# Side-chain edits in a nanobody designed against an Oligoflexus nucleotidyltransferase family protein

Target, a nucleotidyltransferase family protein from Oligoflexus (possibly a single domain): MAIKISFDAQQLQEFCEEQKVKRLALFGSVLRDDFSPNSDIDVLVEFEEGQTPSLLWWPDMLERLSKIFGGRKVDLVTLKSLNPRLKPIVLAEAVNQYVQKR

Starting nanobody (VHH): QVQLVETGGGLVQPGGSLRLSCTASGFISIGSVRTWYRQAPGKQRELVAVILNADGATNYTDSVRGRFTISRDNTKNMVYLQMNSLKPEDTAVYYCNVNRDSSWGQGTQVTVSS

In silico complex, binder last:
């Protein structure tokens, strides 16, 4: 499935390595034809076990991701924070942009 | 775009309490982070408290932990900061934010002085 945005993949890789991300995927409107210049970027993230960043870092983390995605607002969710009713829907559509090698 | 208005500040004595409110216009998504910052004269704006919109998880800087409580009411698009056991060093203009947006409200002044 084609994503509707281009971004700096090397910056995303560096971010994921620094933050101990196991998996980062895009979902939502960025995958669809209704994606617009005003659309947010919906990001699903999974961190390495025990490596979830402090919530105090969360605003800075969103700012860094926003810069990677061309200044767009980023909605960042973790698997643990997803509503159980939404989890299978999001997981079925999400398209990986980074998967940790091992 | 989201417009933010902070209210609830004032003058209190040390040990007192205040409750700040943040009203927001516009849509705030489930994946958003809601925050309170403060800025004392001559200092940089510093983060105080964080709440995740999705599940309500919170964290605080060490200087306010145990004294301040952030909470949200998603049905009213509101975020609050309950400030107890106030100290003179809590004197600052307090600002709320969403996702570290570059647009800031006017803030609300909190002054703790005898």
């Amino acid at each position: 499935m084609a994503i509707k945005i281009s971004f700096d993949a090397q910056q995303l890789q560096e971010f994921c390595e620094e933050q101990k991300v196991k998996r980062l995927a895009l979902f939502g409107s960025v995958l669809r034809d209704d994606f617009s210049p005003n659309s947010d970027i919906d990001v699903l993230v999974e961190f390495e076990e025990g490596q979830t960043p402090s919530l105090l870092w969360w605003p800075d983390m969103l700012e860094r991701l926003s810069k990677i995605f061309g200044g767009r607002k980023v909605d960042l969710v973790t698997l643990k924070s997803l509503n159980p009713r939404l989890k299978p829907i999001v997981l079925a559509e999400a398209v990986n942009q980074y998967v940790q090698k091992r | 775009q989201v417009q933010l208005v902070e209210t609830g500040g004032g003058l209190v004595q040390p040990g007192g309490s205040l409750r700040l409110s943040c009203t927001a216009s516009g849509f705030i998504s489930i994946g958003s982070v809601r925050t309170w910052y403060r800025q004392a004269p001559g200092k940089q704006r510093e983060l105080v408290a964080v709440i995740l919109n999705a599940d309500g998880a919170t964290n605080y800087t060490d200087s306010v932990r145990g004294r301040f409580t952030i909470s949200r009411d998603n049905t009213k698009n509101m975020v609050y900061l309950q400030m107890n056991s106030l100290k003179p060093e809590d004197t600052a203009v307090y600002y709320c934010n969403v996702n570290r947006d570059s647009s800031w409200g006017q803030g609300t002044q909190v002054t703790v002085s005898s």

The site combines a largely nonpolar helical surface with nearby strand and loop residues. In the starting design, binder V33, L47, V50, L52 and N99 together cover target L55, L56, W58, P59 and L62. Binder S29 and N59 hydrogen-bond to target D75 and S54, respectively, and binder R100 pairs with target D60 and E63.

All structures and binding outcomes here are computed predictions, with no experimental measurement behind them. Numbering runs sequentially along each chain and follows no antibody scheme. Every edit is made in the binder, on the best design so far, called the template.

## 1. R100G

Binder R100, in CDR3, rests on target P59 and forms salt bridges with target D60 and E63. With R100G, predicted affinity is lowered relative to the template. The variant has no reliable pose. Losing the charge pairs may matter in this starting interface, although that need not hold in other backgrounds.

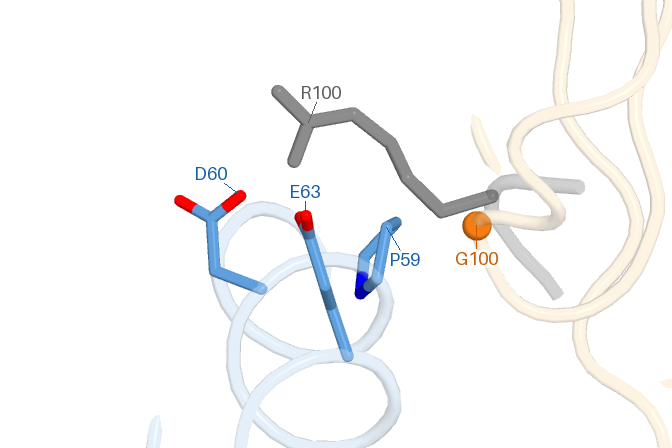
R100G beside target P59, D60 and E63, with the old side chain in gray, the new residue in orange and target residues in blue. The close-ups each come from a single predicted structure, whose polar contacts are dashed; only those that persist from model to model count as bonds in the text.

## 2. R100L

R100L puts a nonpolar side chain in place of the same arginine, next to target P59, D60 and E63. Modelled binding gets far worse, and the binder cannot be placed with confidence. Hydrophobic bulk seems a poor substitute for arginine beside two carboxylates.

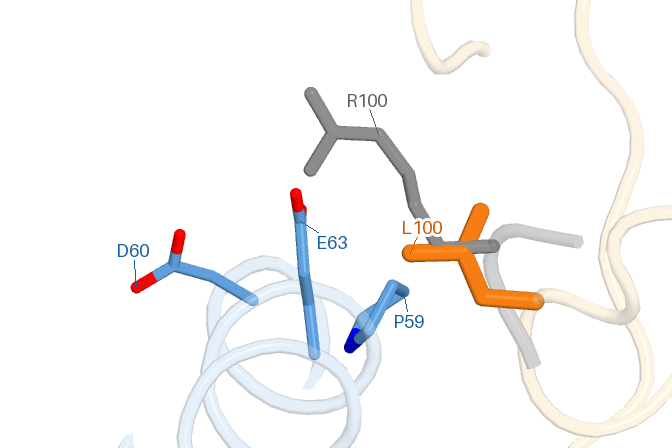
R100L with target P59, D60 and E63.

## 3. L52I

L52I alters a CDR2 leucine that lies against target L55 and W58. The variant is predicted to bind far more loosely than the template. No dependable pose emerges, but branching closer to the backbone may disturb the loop or its fit against the helix.

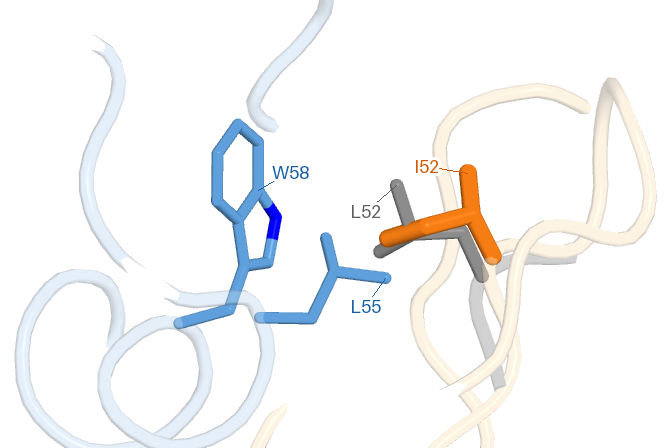
L52I with target L55 and W58.

## 4. G31F

Binder G31, in CDR1, only grazes target D75, L76 and V77. G31F pushes predicted binding upward, and this variant becomes the template.

The new ring sits against target F27, D75, V77, L82 and L86, probably filling a mostly hydrophobic pocket that glycine leaves empty. Binder N99 also gains hydrogen bonds to target D75 and the backbone of target V74. In exchange, binder V33 loses contact with target P59, and binder L52 with target W58.

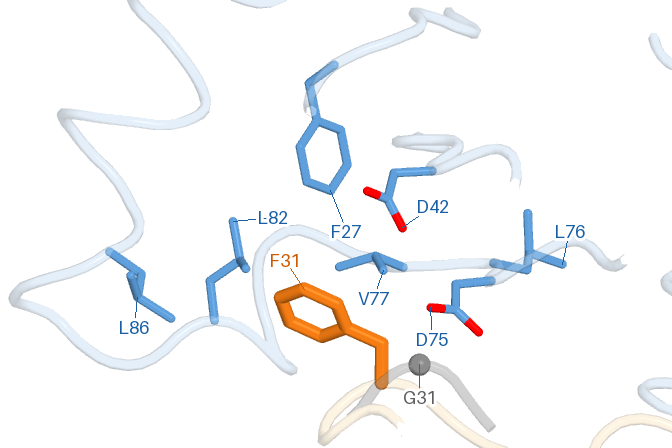
G31F among target F27, D75, V77, L82 and L86.

## 5. A54L/R100G/D101S

In the template, binder A54 (CDR2) touches target S81, binder R100 lies on target P59 and E63, and binder D101 (CDR3) forms a salt bridge with target K73. With A54L/R100G/D101S, computed affinity is neither clearly raised nor lowered, and the template stays.

Binder L54 still meets target S81, while both edited CDR3 residues disengage. Binder L52 takes over target W58 from binder V33, and binder F31 loses target L82. The tolerance of R100G here may reflect anchoring by binder F31, although compensation by the other edits cannot be excluded.

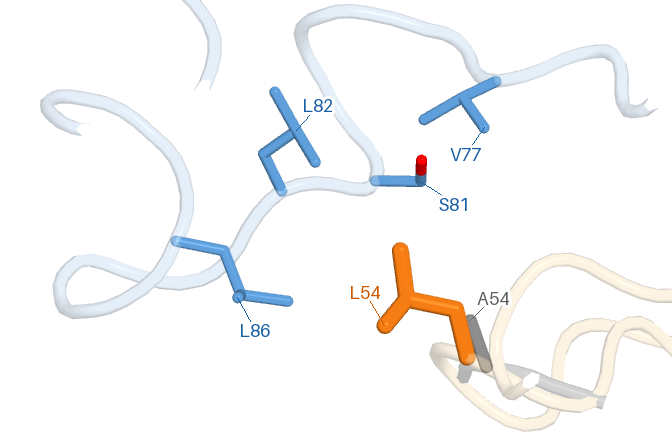
A54L with target V77, S81, L82 and L86.

## 6. S29R/V50W/D55Q

Binder S29 (CDR1) hydrogen-bonds to target D75. In CDR2, binder V50 contacts target L55 and L56, and binder D55 brushes target K80 and S81. With S29R/V50W/D55Q, predicted binding gets far worse and the pose becomes uncertain. Tryptophan may crowd the two leucines, but the three effects cannot be separated.

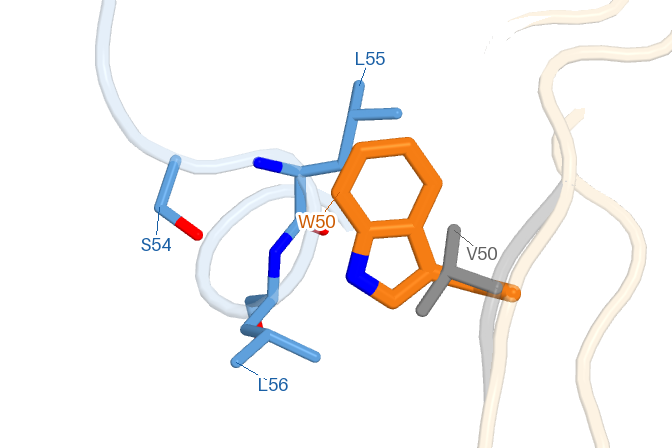
V50W with target S54, L55 and L56, the variant superposed on the template's pose.

## 7. L52Q

L52Q introduces an amide where the leucine now touches only target L55. In predicted binding, the variant is probably indistinguishable from the template, which is retained. Glutamine keeps the contact with target L55, although binder N59 loses its own. Together with L52I, this suggests that shape matters more here than hydrophobicity, though the two templates differ.

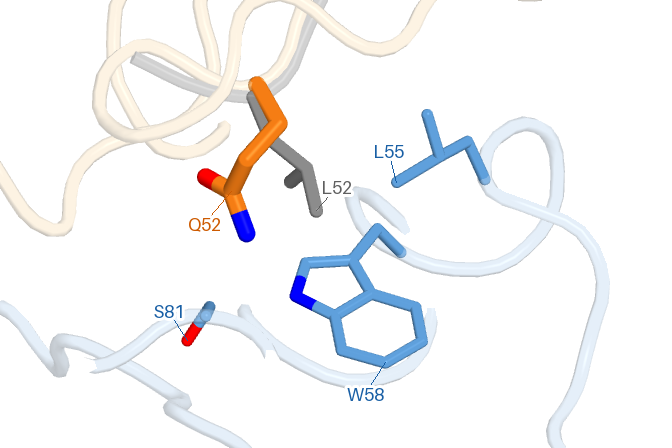
L52Q with target L55, W58 and S81.

## 8. S32G/V50A/R100Y

Binder S32 (CDR1) skims target D75, binder V50 covers target L55 and L56, and binder R100 meets target P59 and E63. S32G/V50A/R100Y pushes computed binding sharply downward, leaving no trustworthy pose. A more flexible CDR1, poorer coverage of the leucines and the lost positive charge could each contribute.

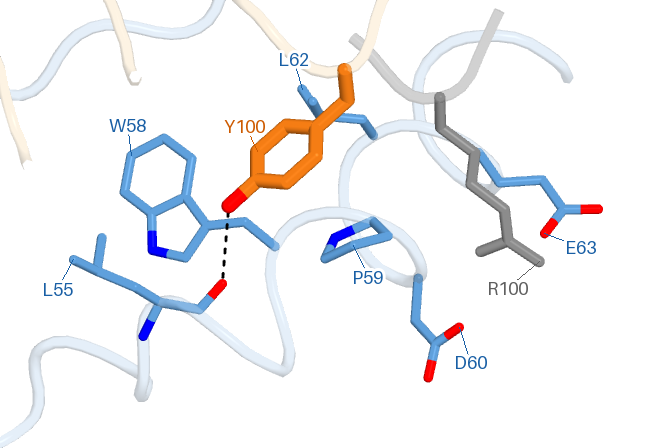
R100Y with target W58, P59, D60, L62 and E63.

## 9. F31L/V50L/N99F

Binder F31 occupies the pocket around target F27 and V77, and binder V50 sits on target L55 and L56. Binder N99 touches target L62 and hydrogen-bonds to target V74 and D75. With F31L/V50L/N99F, expected affinity is greatly lowered, and no contacts can be assigned reliably. Phenylalanine cannot make the amide's hydrogen bonds, but either packing change may also be responsible.

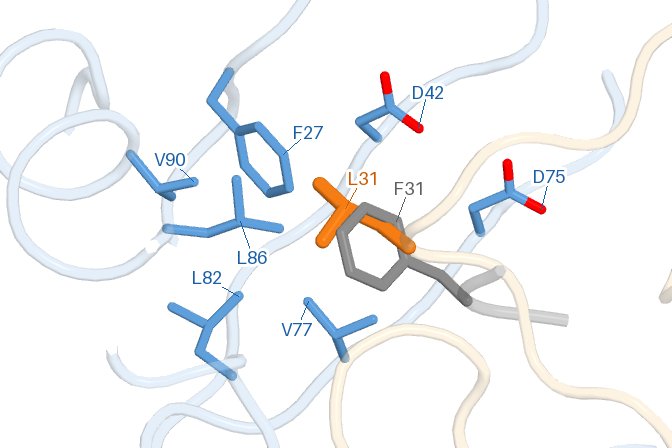
F31L with target F27, D75, V77, L82 and L86.

## 10. F31M

F31M alone replaces the ring that contacts target F27, D75, V77, L82 and L86. Predicted binding gets far worse, and the binder's placement is unresolved. Methionine is nonpolar but flexible, so the pocket appears to need the flat, rigid shape of the ring as well as its hydrophobicity.

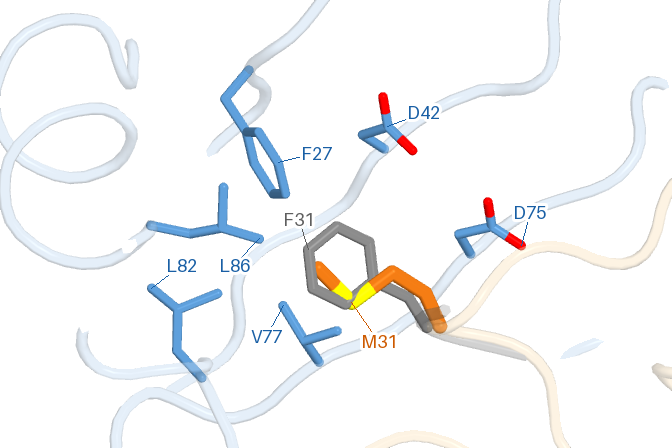
F31M with target F27, D75, V77, L82 and L86.

## 11. S32A

S32A removes a hydroxyl from a CDR1 residue in marginal contact with target D75. The variant is predicted to bind more tightly and becomes the template.

Alanine remains just as peripheral, while contact with target W58 passes from binder V33 to binder L52. These contacts do not readily explain the gain. Alanine might favor a loop conformation that seats the neighboring binder F31.

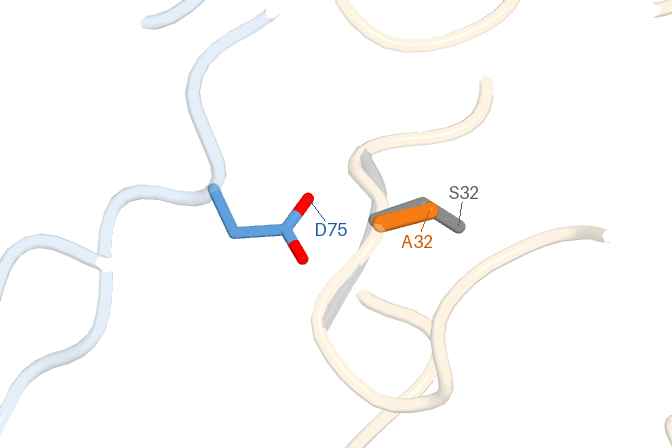
S32A beside target D75.

## 12. S102R

Binder S102, in CDR3, has no persistent contact with the target. S102R leaves predicted binding essentially unmoved and is not adopted at this step. Arginine finds no steady partner either, presumably because the position faces solvent.

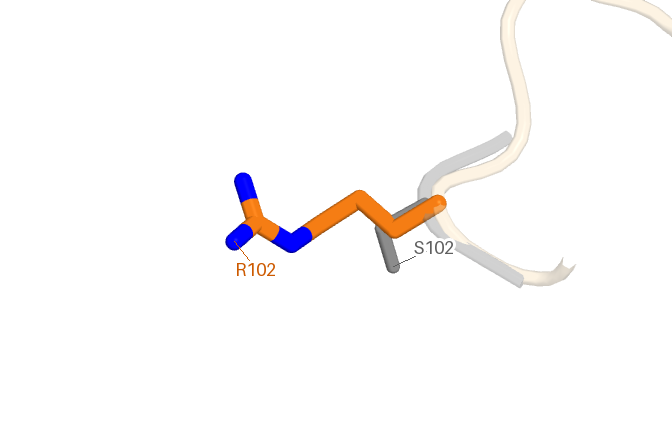
S102R, with no target residue near enough to draw.

## 13. S29G/I30M/T58I

Binder S29 hydrogen-bonds to target D75, while binder I30 (CDR1) and T58 (CDR2) lightly touch target L86 and L55, respectively. With S29G/I30M/T58I, modelled affinity is greatly lowered and no pose is well defined. Losing the hydrogen bond while loosening CDR1 is a plausible cause, though no edit is isolated.

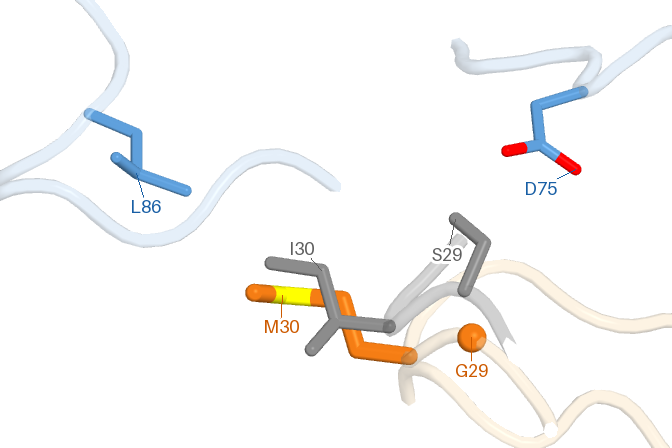
S29G and I30M with target D75 and L86.

## 14. F31L/V33R/D101E

Binder F31 fills its pocket, binder V33 (CDR1) contacts target L62, and binder D101 pairs with target K73. With F31L/V33R/D101E, computed binding gets far worse, without a credible pose. The variant removes the ring, brings a charge to a nonpolar surface and lengthens a salt-bridging side chain, any of which could be costly.

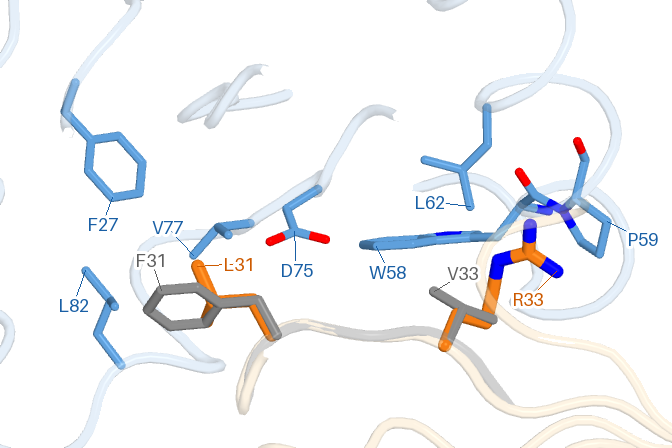
F31L and V33R with target F27, W58, P59, L62 and V77, the variant superposed on the template's pose.

## 15. V33L/T58S/S102R

Binder V33 reaches only target L62, binder T58 grazes target L55, and binder S102 has no steady partner. V33L/T58S/S102R is predicted to bind more tightly than the template and replaces it, carrying all three edits forward.

Binder L33 spans target W58, P59 and L62. The other two edits add no contacts, and binder N59 loses target L55. The longer reach of leucine across the helix is the likeliest explanation, especially as S102R alone is neutral, but V33L is not tested by itself.

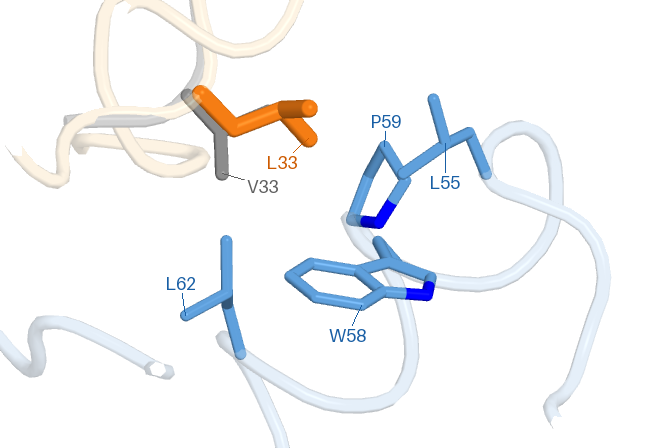
V33L with target L55, W58, P59 and L62.

## 16. S58T

S58T restores the original threonine at a position that just reaches target L55. The edit pushes predicted binding in neither direction, so the template keeps serine. Threonine makes the same marginal contact, which strengthens the inference that V33L accounts for the preceding gain.

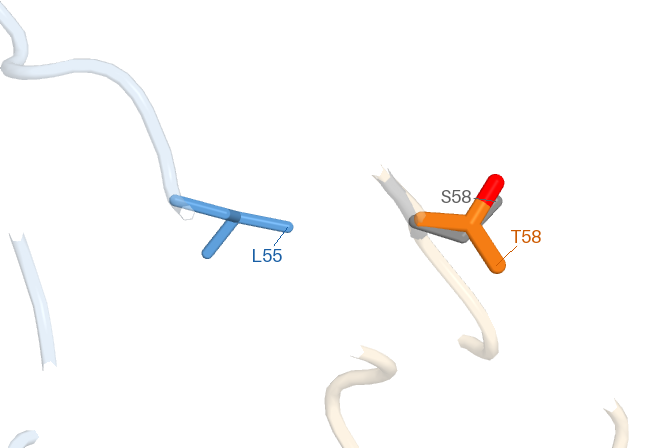
S58T beside target L55.

## 17. S58R

S58R places a long, charged side chain at the same position bordering target L55. Expected affinity is about that of the template, which stays. Arginine also only brushes that leucine, suggesting an exposed rim position with room for varied side chains.

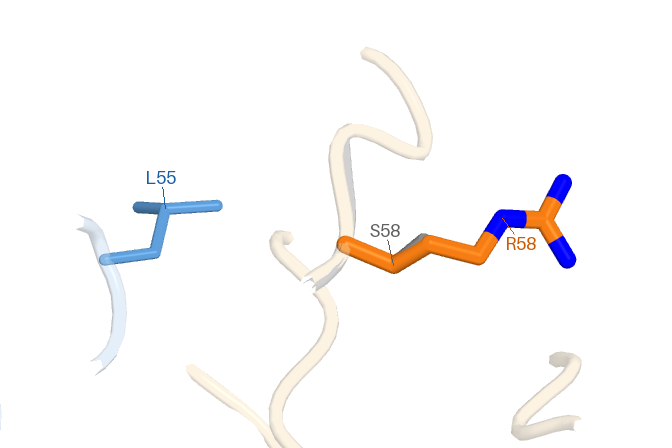
S58R beside target L55.

## 18. F31W

F31W enlarges the ring lodged among target F27, D75, V77, L82 and L86. Modelled binding gets far worse. Tryptophan makes no consistent target contact, and binder V50 loses target L56. The indole is probably too large for the pocket, so aromatic character alone seems insufficient.

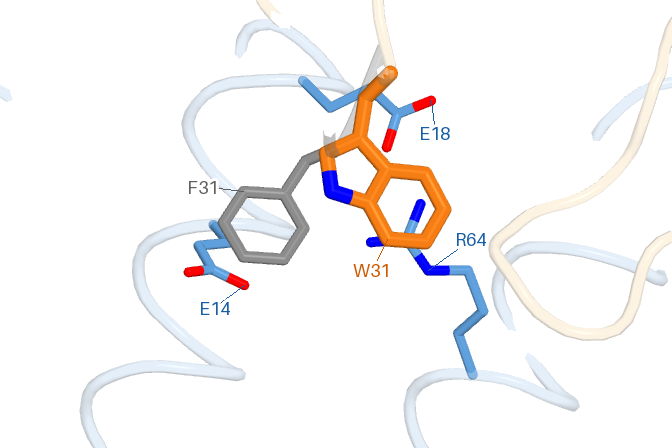
F31W with target E14, E18 and R64, the template superposed on the variant's pose.

## 19. S29K/F31I/N99G

Binder S29 and N99 both hydrogen-bond to target D75, beside the pocket holding binder F31. Binder N99 also engages target L62 and the target V74 backbone. S29K/F31I/N99G is predicted to bind far more loosely than the template.

Binder K29 forms salt bridges with target D40, D42 and D75. Binder I31 contacts target F27, D42, D75 and V77 but misses target L82 and L86. Binder G99 lacks the former hydrogen bonds, and binder V50 loses target L56. The new charge pairs apparently fail to offset these losses, although no single edit can be blamed.

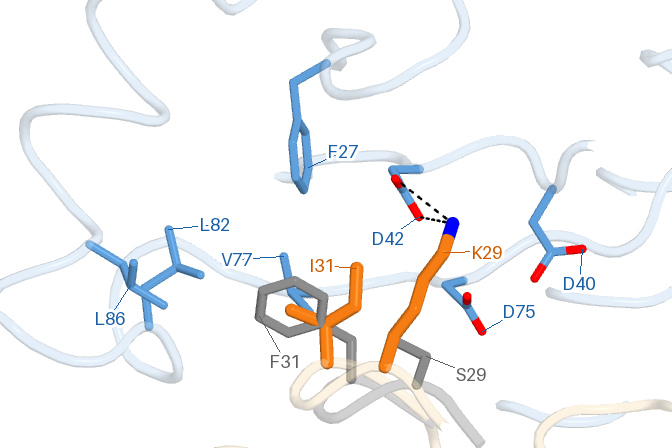
S29K and F31I with target F27, D40, D42, D75, V77, L82 and L86.

## Final design and site preferences

The best design is variant 15, which carries G31F/S32A/V33L/T58S/S102R. It is predicted to bind far better than the starting nanobody, with a confidently modelled interface.

Final sequence: QVQLVETGGGLVQPGGSLRLSCTASGFISIFALRTWYRQAPGKQRELVAVILNADGASNYTDSVRGRFTISRDNTKNMVYLQMNSLKPEDTAVYYCNVNRDRSWGQGTQVTVSS

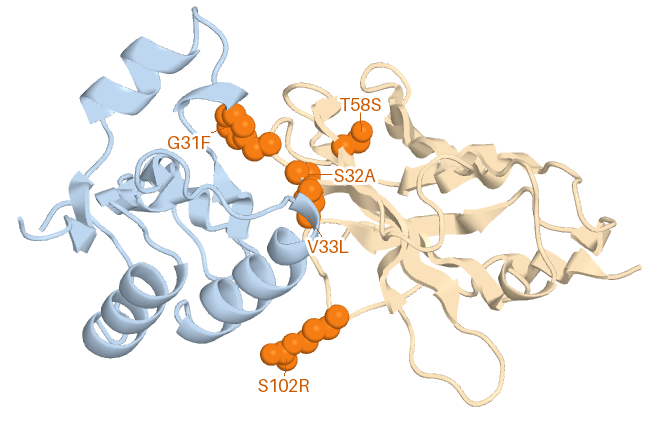
The final complex, with the target in pale blue, the binder in pale orange and side chains that differ from the start as orange spheres.

The predictions favor a CDR1 that covers two nonpolar surfaces. Binder position 31 does best with phenylalanine in the pocket of target F27, V77, L82 and L86. Binder position 33 appears to prefer leucine across target W58, P59 and L62, and alanine is favored over serine between the two. Binder L47, V50 and L52 extend the packing over the helical surface.

The favored design also keeps hydrogen bonds from binder S29 and N99 to target D75, from binder N99 to the target V74 backbone, and from binder N59 to target S54. Binder Q1 and D101 engage target K73. Every variant altering binder S29, V50 or N99 fares far worse, always alongside other edits, so retaining them is prudent although their individual importance is unproven.

The predictions disfavor methionine or tryptophan at binder position 31 and, in the starting background, L52I, R100G and R100L. Binder positions 58 and 102 tolerate the residues tried. Added salt bridges do not appear to replace a well-filled pocket and the hydrogen bonds beside it.